# A minibinder against a HigA family antidote protein

## The starting design and its pose

The target was a bacterial HigA family addiction module antidote protein, the antitoxin of a toxin–antitoxin pair.

Target sequence: MVRIPTHRQPTPPGEMLLEEFLLPMSITQRQLADAIHVPYQRINEIVNGRRGITPATALRLAKFFEVSPDFWMNLQLRWDLYQAQQSESHGLQNNKKQGACPHRQNSKWQFW

Starting binder sequence: MTAIERPFERLKENFEKRFGKRYRIELVKKNTVEAYDKKNGRLVERMSQDDWMWMFVDLYELDQ

Computed backbone of the complex, before any changes:
């Protein structure tokens, strides 16, 4: 289930890729690009936030990292929806009819 | 080591910082995470890959 943060910027997908996958695994951007057969520039732009993750790239990342392609696509979806909300915030007023509850989706994680 | 194990190690670090006094987690069967209560050893939660990957994202963002 994808949740869109309304009070805090979600992690850009490229940041997640760099900080939680590439750096801890000691994989360079060029090594990743070679391994999944995409141009280095595409990885660099994704990491730096200049390019989004497309479904084709998400499938290649999923195969390489052995995680669901849904993970990458949902990171991108959250980011895109957040950016759209920010662009529309002055016009939408975000009808947060829900009362800005902290979606404590409490029922999701028992540890909180 | 599989790619799945790498994200789990980061998750475990972040989880233990916040909840490690009471709970521990472990990766089982490659893609499932089980959480245990340290006080009584009971299984508290079993998370599919999708579940624990999203818990990972949530914890990462709490630390940022």
């Amino acid at each position: 289930m994808v949740r869109i943060p309304t009070h805090r910027q979600p992690t850009p997908p490229g940041e997640m890729l760099l900080e939680e996958f590439l750096l801890p695994m000691s994989i360079t951007q060029r090594q990743l690009a070679d391994a999944i057969h995409v141009p280095y520039q595409r990885i660099n732009e994704i990491v730096n936030g200049r390019r989004g993750i497309t479904p084709a790239t998400a499938l290649r990342l999923a195969k390489f990292f052995e995680v669901s392609p849904d993970f990458w696509m949902n990171l991108q979806l959250r980011w895109d929806l957040y950016q759209a909300q920010q662009s529309e915030s002055h016009g939408l007023q975000n009808n947060k009819k829900q009362g800005a509850c902290p979606h404590r989706q409490n029922s999701k994680w028992q540890f909180w | 080591m599989t790619a799945i194990e790498r994200p789990f190690e980061r998750l475990k670090e972040n989880f233990e910082k916040r909840f490690g006094k009471r709970y521990r987690i472990e990766l089982v069967k490659k893609n499932t995470v089980e959480a245990y209560d340290k006080k009584n050893g009971r299984l508290v939660e079993r998370m599919s890959q999708d579940d624990w990957m999203w818990m990972f994202v949530d914890l990462y963002e709490l630390d940022q």

All complexes described here were modelled, and the binding outcomes are predictions drawn from those models, not measurements.

The binder had 64 residues, with two helices and a small sheet. Its second helix laid Met53, Trp54 and Val57 on a largely hydrophobic target surface made of Met16, Phe21, Phe71, Asn74 and Leu75. Further along that helix, Tyr60 hydrogen bonded to target Glu15, while Glu61 hydrogen bonded to target Thr11 and formed a salt bridge with target Arg78.

The binder's first helix rested against target Glu20, Phe21, Pro24, Met25, Phe65 and Glu66. The target's aromatic tail, with Trp109, Phe111 and Trp112, lay against residues from both binder helices and the sheet.

## The first helix and the edges of the site

The first variant, Arg6Lys/Phe19Met/Glu45Ala/Gln49Ala, was predicted to bind worse than the starting design. It could not be placed on the target with confidence. In the starting pose, binder Arg6 and Gln49 had hydrogen bonded to the target backbone at Pro24 and Glu66, respectively. Binder Phe19 had lain against Phe111 and Trp112 of the tail, which Glu45 only brushed. Alanine cannot make a side-chain hydrogen bond and methionine has no ring, so several small losses may have added up.

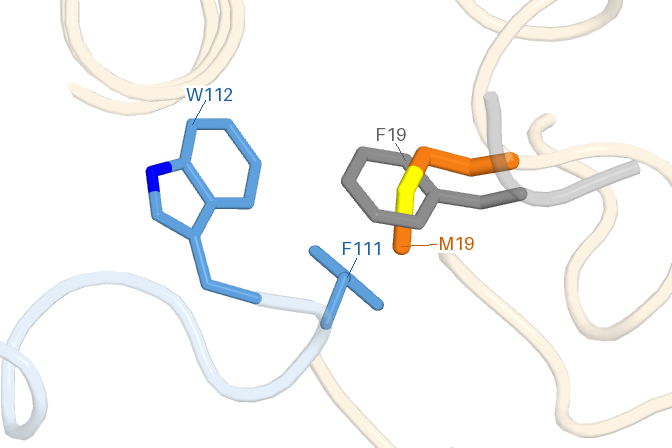
Phe19Met, with the variant laid onto the earlier pose near target Phe111 and Trp112; in the close-ups the old side chain is gray, the new one orange and the target's residues blue. These views use one predicted model apiece and draw its polar contacts as dashes; the text follows the consensus of the predictions, so the two can differ.

Arg6Lys/Arg10His/Asp51Glu ranked about level with the starting design, which was kept. Binder Lys6 did not hold arginine's contacts with target Pro24 and Met25. His10 gave up the salt bridge to target Glu20 and leaned on Met25, and Glu51 lost aspartate's contact with target Trp109. The binder shifted, bringing its Ile4 onto target Phe64 and its Asp50 into a hydrogen bond with target Ser68. These gains may have offset the losses, and neither arginine appeared essential.

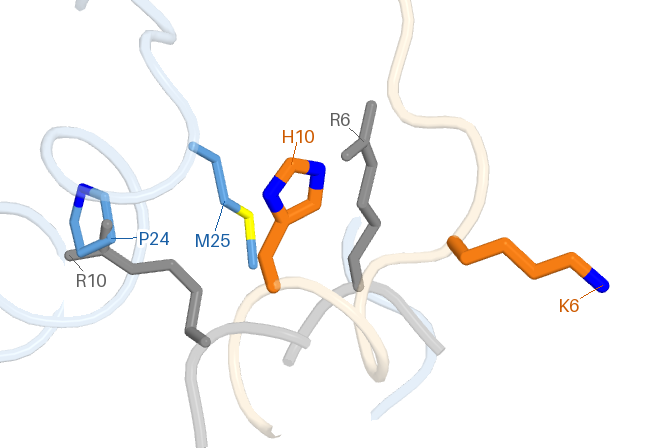
Arg10His and Arg6Lys near target Pro24 and Met25, with the old binder laid onto the new pose.

Ala3Val was predicted to be harmless but no help, and was not kept. Binder Ala3 had touched target Phe65, whereas the larger valine found no lasting partner. The pose moved again: binder Ile4 reached target Phe64 and Pro7 reached target Phe65 and Glu66, while Arg10 lost its salt bridge. The first helix seemed able to settle in different ways at little cost.

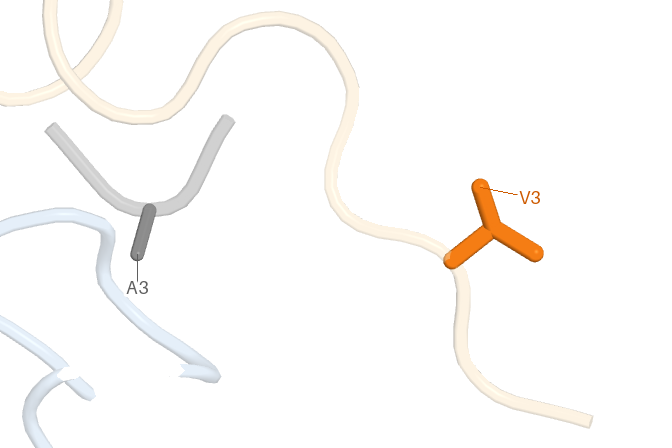
Ala3Val, with the old binder laid onto the new pose and no target residue close enough to draw.

## The second helix and its neighbours

With Tyr23Asp/Asp51Thr/Met53Asn/Leu59Ile, predicted binding was far weaker than for the starting design, and no reliable pose emerged. Binder Tyr23, Asp51 and Leu59 had lain against the tail's Phe111, Trp109 and Trp112, respectively, and Met53 against target Phe21 and Phe71. Aspartate at 23 and asparagine at 53 put small polar groups where larger side chains had covered aromatic rings. That is a plausible cause, although the edits were not tested separately.

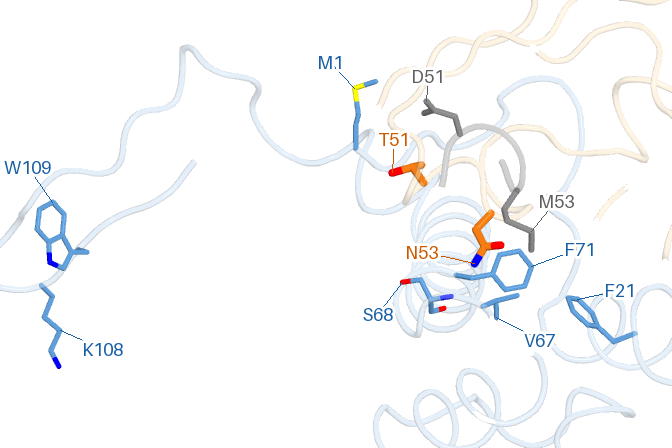
Met53Asn and Asp51Thr among target Phe21, Val67, Ser68, Phe71, Lys108 and Trp109.

Arg6Gln/Met47Ile/Asp51Asn also ranked far worse than the starting design. The model gave no dependable complex. Besides changing Arg6 beside target Pro24, the variant replaced binder Met47, which had reached target Trp109 and Phe111, with a shorter, branched side chain. It also removed the charge from binder position 51, next to Trp109. A poorer fit to the tail is possible, but the old contacts do not single out an edit.

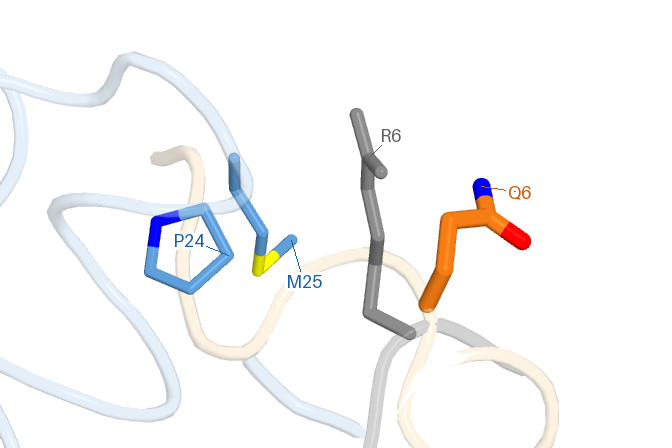
Arg6Gln beside target Pro24 and Met25, with the variant laid onto the earlier pose.

The variant Phe15Ile/Gln49Leu/Asp51Asn/Glu61Ser was expected to be a much weaker binder than the starting design. Its placement was uncertain too. Binder Phe15 lost the ring that had met target Phe111, and leucine could not repeat Gln49's hydrogen bond to the target backbone. Serine at 61 was uncharged and probably too short to stand in for glutamate between target Thr11 and Arg78. Asp51Asn recurred here, again with other edits that could account for the result.

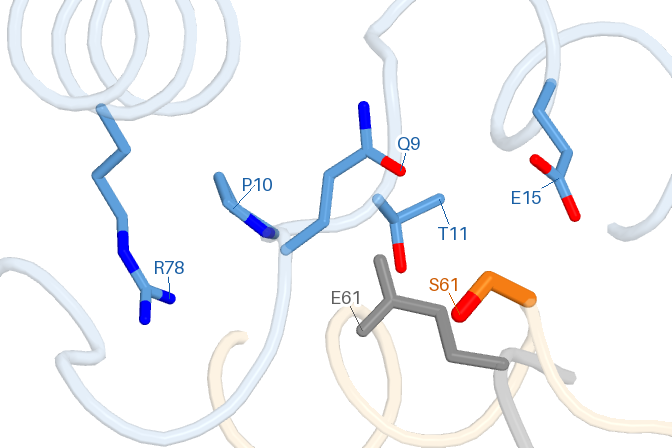
Glu61Ser near target Gln9, Pro10, Thr11, Glu15 and Arg78.

Ala3Lys/Glu45Gln/Met53Leu/Trp54Met was predicted to bind better and became the best design so far. Binder Leu53 kept methionine's contact with target Phe71 and exchanged Phe21 for Val67. Met54 sat against target Phe71 and Asn74, where tryptophan had spread over Asn74, Leu75 and Arg78. Lys3 only grazed target Phe64, and Gln45 made no consistent contact.

The binder also shifted, settling its Ile4 against target Ile27, Phe64 and Phe65, while its Arg6 lost its hold on the target. Leucine and methionine both suit helices and may have fitted better around target Phe71, but the gain belongs to the four edits together.

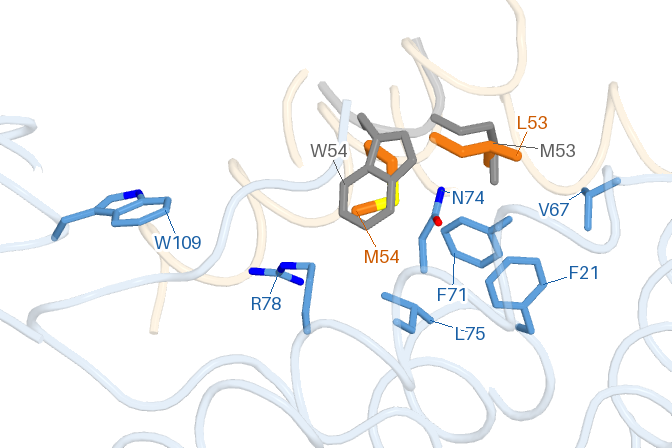
Trp54Met and Met53Leu near target Phe21, Val67, Phe71, Asn74, Leu75 and Arg78.

## The first helix and an outlying loop

Added to this new design, Ile4Thr/Pro7Asp/Arg18Pro/Val57Ile was predicted to be very harmful. No convincing pose remained. Binder Ile4 and Pro7 had both rested on target Phe65, and aspartate at 7 would bring a negative charge near target Glu66. Proline at 18 removed a salt bridge to target Glu20 and could have distorted the first helix. Isoleucine at 57 added bulk where valine had fitted against target Met16, Phe71 and Leu75. Any of these could have contributed.

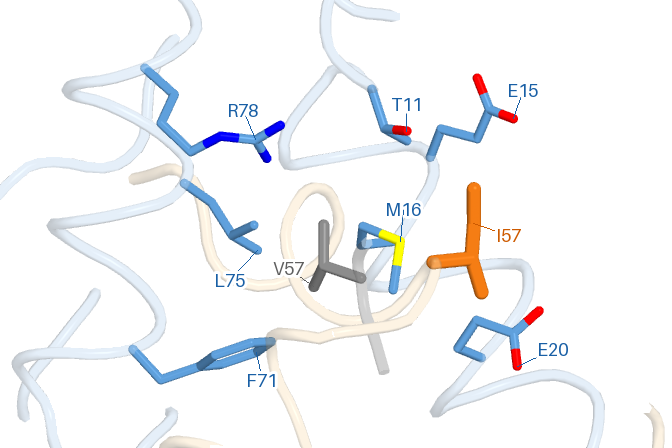
Val57Ile near target Met16, Phe71 and Leu75, with the variant laid onto the earlier pose.

Ile4Thr alone ranked worse than the best design so far, though the drop was smaller. Threonine, being smaller and more polar, lost isoleucine's packing against target Ile27, Phe64 and Phe65. New polar contacts, from binder Arg6 to target Glu66 and from binder Asp50 to target Ser68, apparently did not compensate, and the salt bridge between binder Asp58 and target Arg3 was lost. In this pose, the patch seemed to favor a hydrophobic partner.

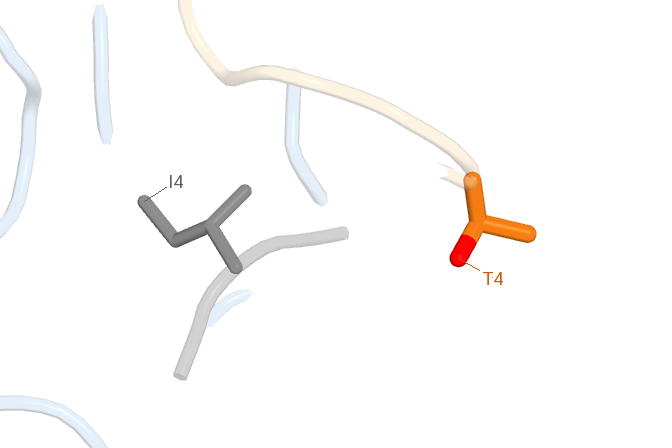
Ile4Thr, with the old binder laid onto the new pose and no target residue within drawing range.

Lys30Ser left predicted binding essentially unchanged, so lysine stayed. This binder position lay in a loop, and neither side chain made regular contact with the target, which probably explains the indifference.

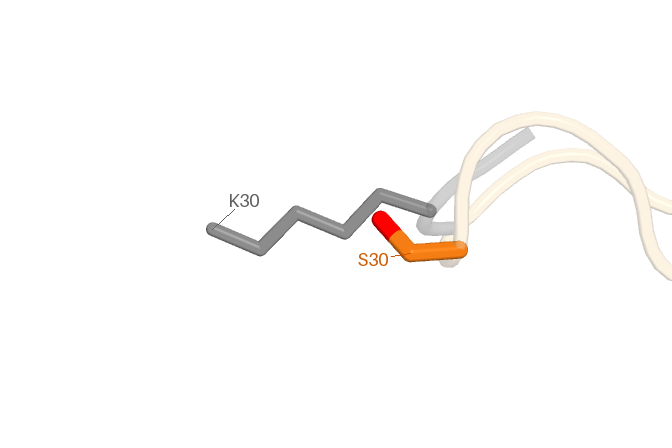
Lys30Ser, with no target residue near enough to show.

## Contacts along both helices

Predicted binding was far weaker for Gln49Tyr/Val57Ile/Tyr60Arg/Glu61Asp than for the best design so far. The variant had no well-defined pose. All its edits fell in the second helix, where Gln49 had lightly touched target Glu66 and Val67, and Val57 had sat on the hydrophobic surface. Binder Tyr60 had stretched over target Thr11, Glu15, Met16, Glu19 and Glu20, hydrogen bonding to Glu15. Arginine might suit those acidic residues, but it lacks tyrosine's ring. Aspartate at 61 shortened the reach toward target Thr11 and Arg78. This variant alone could not show which change mattered.

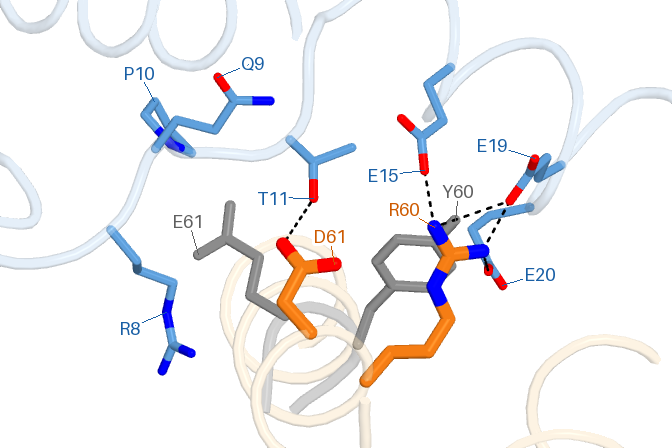
Tyr60Arg and Glu61Asp near target Arg8, Thr11, Glu15, Glu19 and Glu20.

Arg6Ile was expected to make a stronger binder, and it was carried into the best design so far. Arginine had been making no stable contact, whereas isoleucine nestled against target Pro24 and Met25. Both are nonpolar, which likely explains the benefit of a compact hydrophobic side chain. The pose shifted as well: binder Lys3 now lay on target Phe65 and hydrogen bonded to the backbone of Phe64, and binder Pro7 returned to target Phe21. Binder Ile4 left its patch, so its earlier packing was evidently not the only way to seat this helix.

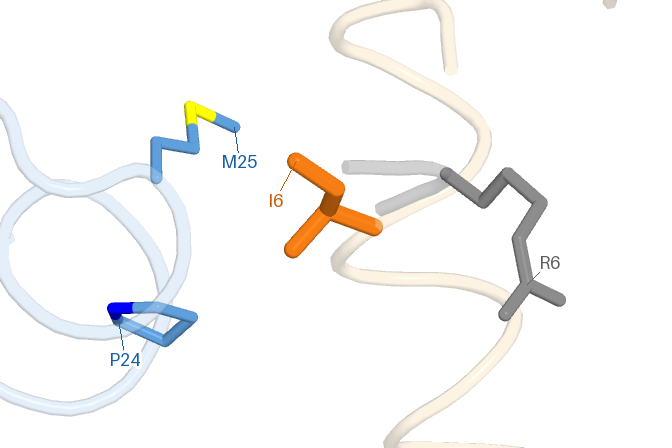
Arg6Ile against target Pro24 and Met25, with the old binder laid onto the new pose.

## The ends of the second helix

On the design carrying Ile6, Glu61Asp alone was predicted to bind far worse. The model could no longer place the binder reliably. Binder Glu61 had hydrogen bonded to both the backbone and side chain of target Thr11 and paired with target Arg78, while its own backbone bonded to target Arg8. Aspartate keeps the charge but is one methylene shorter. The position therefore appeared to need glutamate's reach as well as its acidic group.

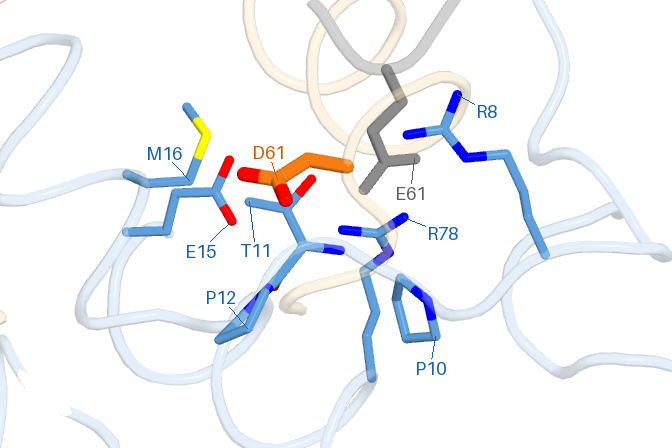
Glu61Asp near target Arg8, Pro10, Thr11 and Arg78, with the variant laid onto the earlier pose.

Gln49Tyr by itself ranked far below the best design so far. It too left the pose unresolved. By this stage, binder Gln49 hydrogen bonded to the target backbone at Glu66 and Ser68 and lay against Val67. Glutamine's amide can both donate and accept hydrogen bonds along such a loop, whereas tyrosine's rigid ring probably could not fit with the same geometry. Either this edit or Glu61Asp might have been enough to explain the earlier variant that contained both.

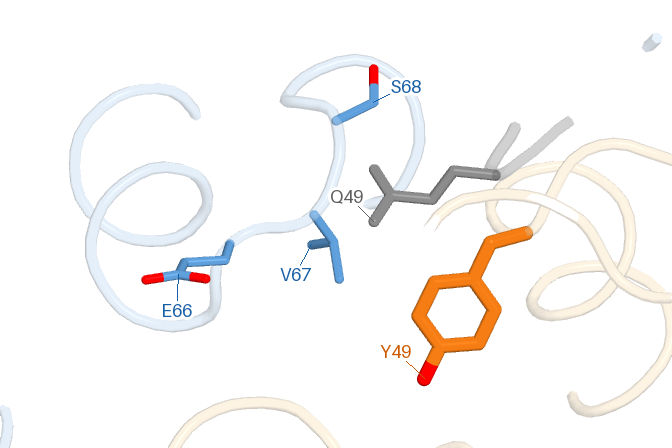
Gln49Tyr beside target Glu66, Val67 and Ser68.

Leu59Pro was predicted to be severely harmful relative to the best design so far. Binder Leu59 had no persistent target contact in that design, so lost packing does not explain why the variant had no credible pose. Proline lacks the backbone amide hydrogen that a helix needs, and it probably disturbed the turn holding binder Tyr60 and Glu61.

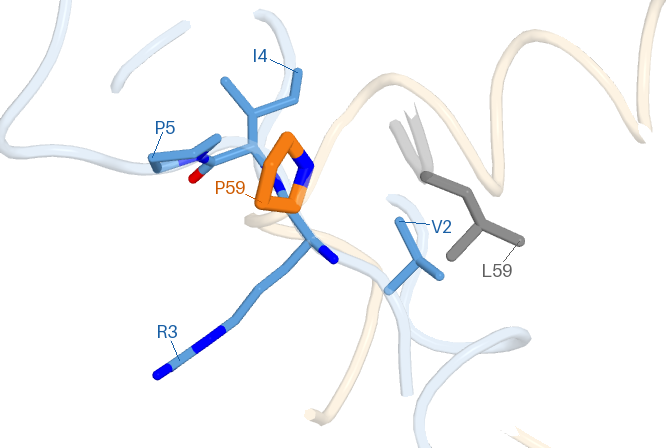
Leu59Pro near target Val2, Arg3, Ile4 and Pro5, with the variant laid onto the earlier pose.

## The surface around target Glu20

For Glu13Ala/Ala35Val/Phe56Lys, predicted binding was much stronger than for the best design so far, and all three edits were kept. Binder Phe56 had merely rested on target Glu20, while lysine kept that packing and added a salt bridge. Position 13 stayed out of contact, and Val35 only skimmed target Phe111. Elsewhere, binder Lys3 reached target Met25 and binder Phe19 and Asp58 engaged target Trp109, although the hydrogen bonds to target Arg8 and from binder Asp50 were lost. Pairing a positive charge with Glu20 is the most direct explanation, but Phe56Lys was never tested alone.

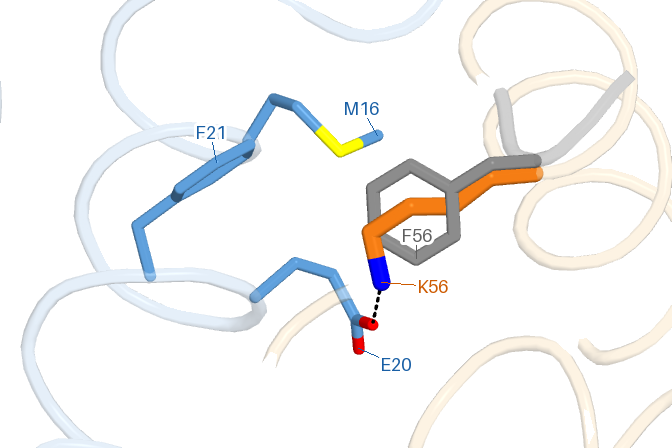
Phe56Lys beside target Met16, Glu20 and Phe21.

## The final design and what the target wants

That variant was the best overall. It ranked far better than the start and had a confidently predicted interface. Its edits were Ala3Lys/Arg6Ile/Glu13Ala/Ala35Val/Glu45Gln/Met53Leu/Trp54Met/Phe56Lys.

Final binder sequence: MTKIEIPFERLKANFEKRFGKRYRIELVKKNTVEVYDKKNGRLVQRMSQDDWLMMKVDLYELDQ

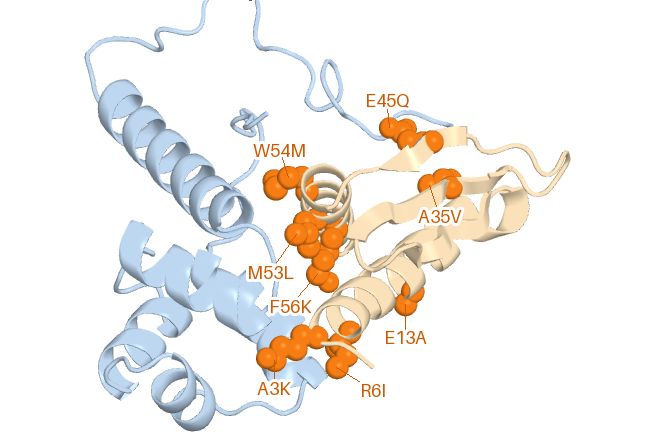
The whole final complex, with the target pale blue, the binder pale orange and side chains that differ from the start shown as orange spheres.

The predictions favor an intact second helix with a nonpolar middle and well-fitted polar ends. Binder Leu53, Met54 and Val57 covered the surface around target Phe71. Single edits supported keeping Gln49 against the backbone of target Glu66 and Ser68, and Glu61 between target Thr11 and Arg78. Binder Tyr60 supplied a ring and a hydrogen bond at target Glu15, and Lys56 a positive charge at target Glu20, although neither was tested in isolation.

On the first helix, the predictions favor a hydrophobic side chain at position 6, facing target Pro24 and Met25, and isoleucine over threonine at position 4. Binder Phe15, Phe19, Tyr23 and Met55 gave the target's aromatic tail a largely nonpolar surface to lie on, though their individual importance was not established.

The changes to avoid, by these predictions, are a shorter acid at binder position 61, a bulky ring at 49 and proline within the second helix. Small polar residues against the target's aromatic rings also look risky, mostly on the evidence of combined edits.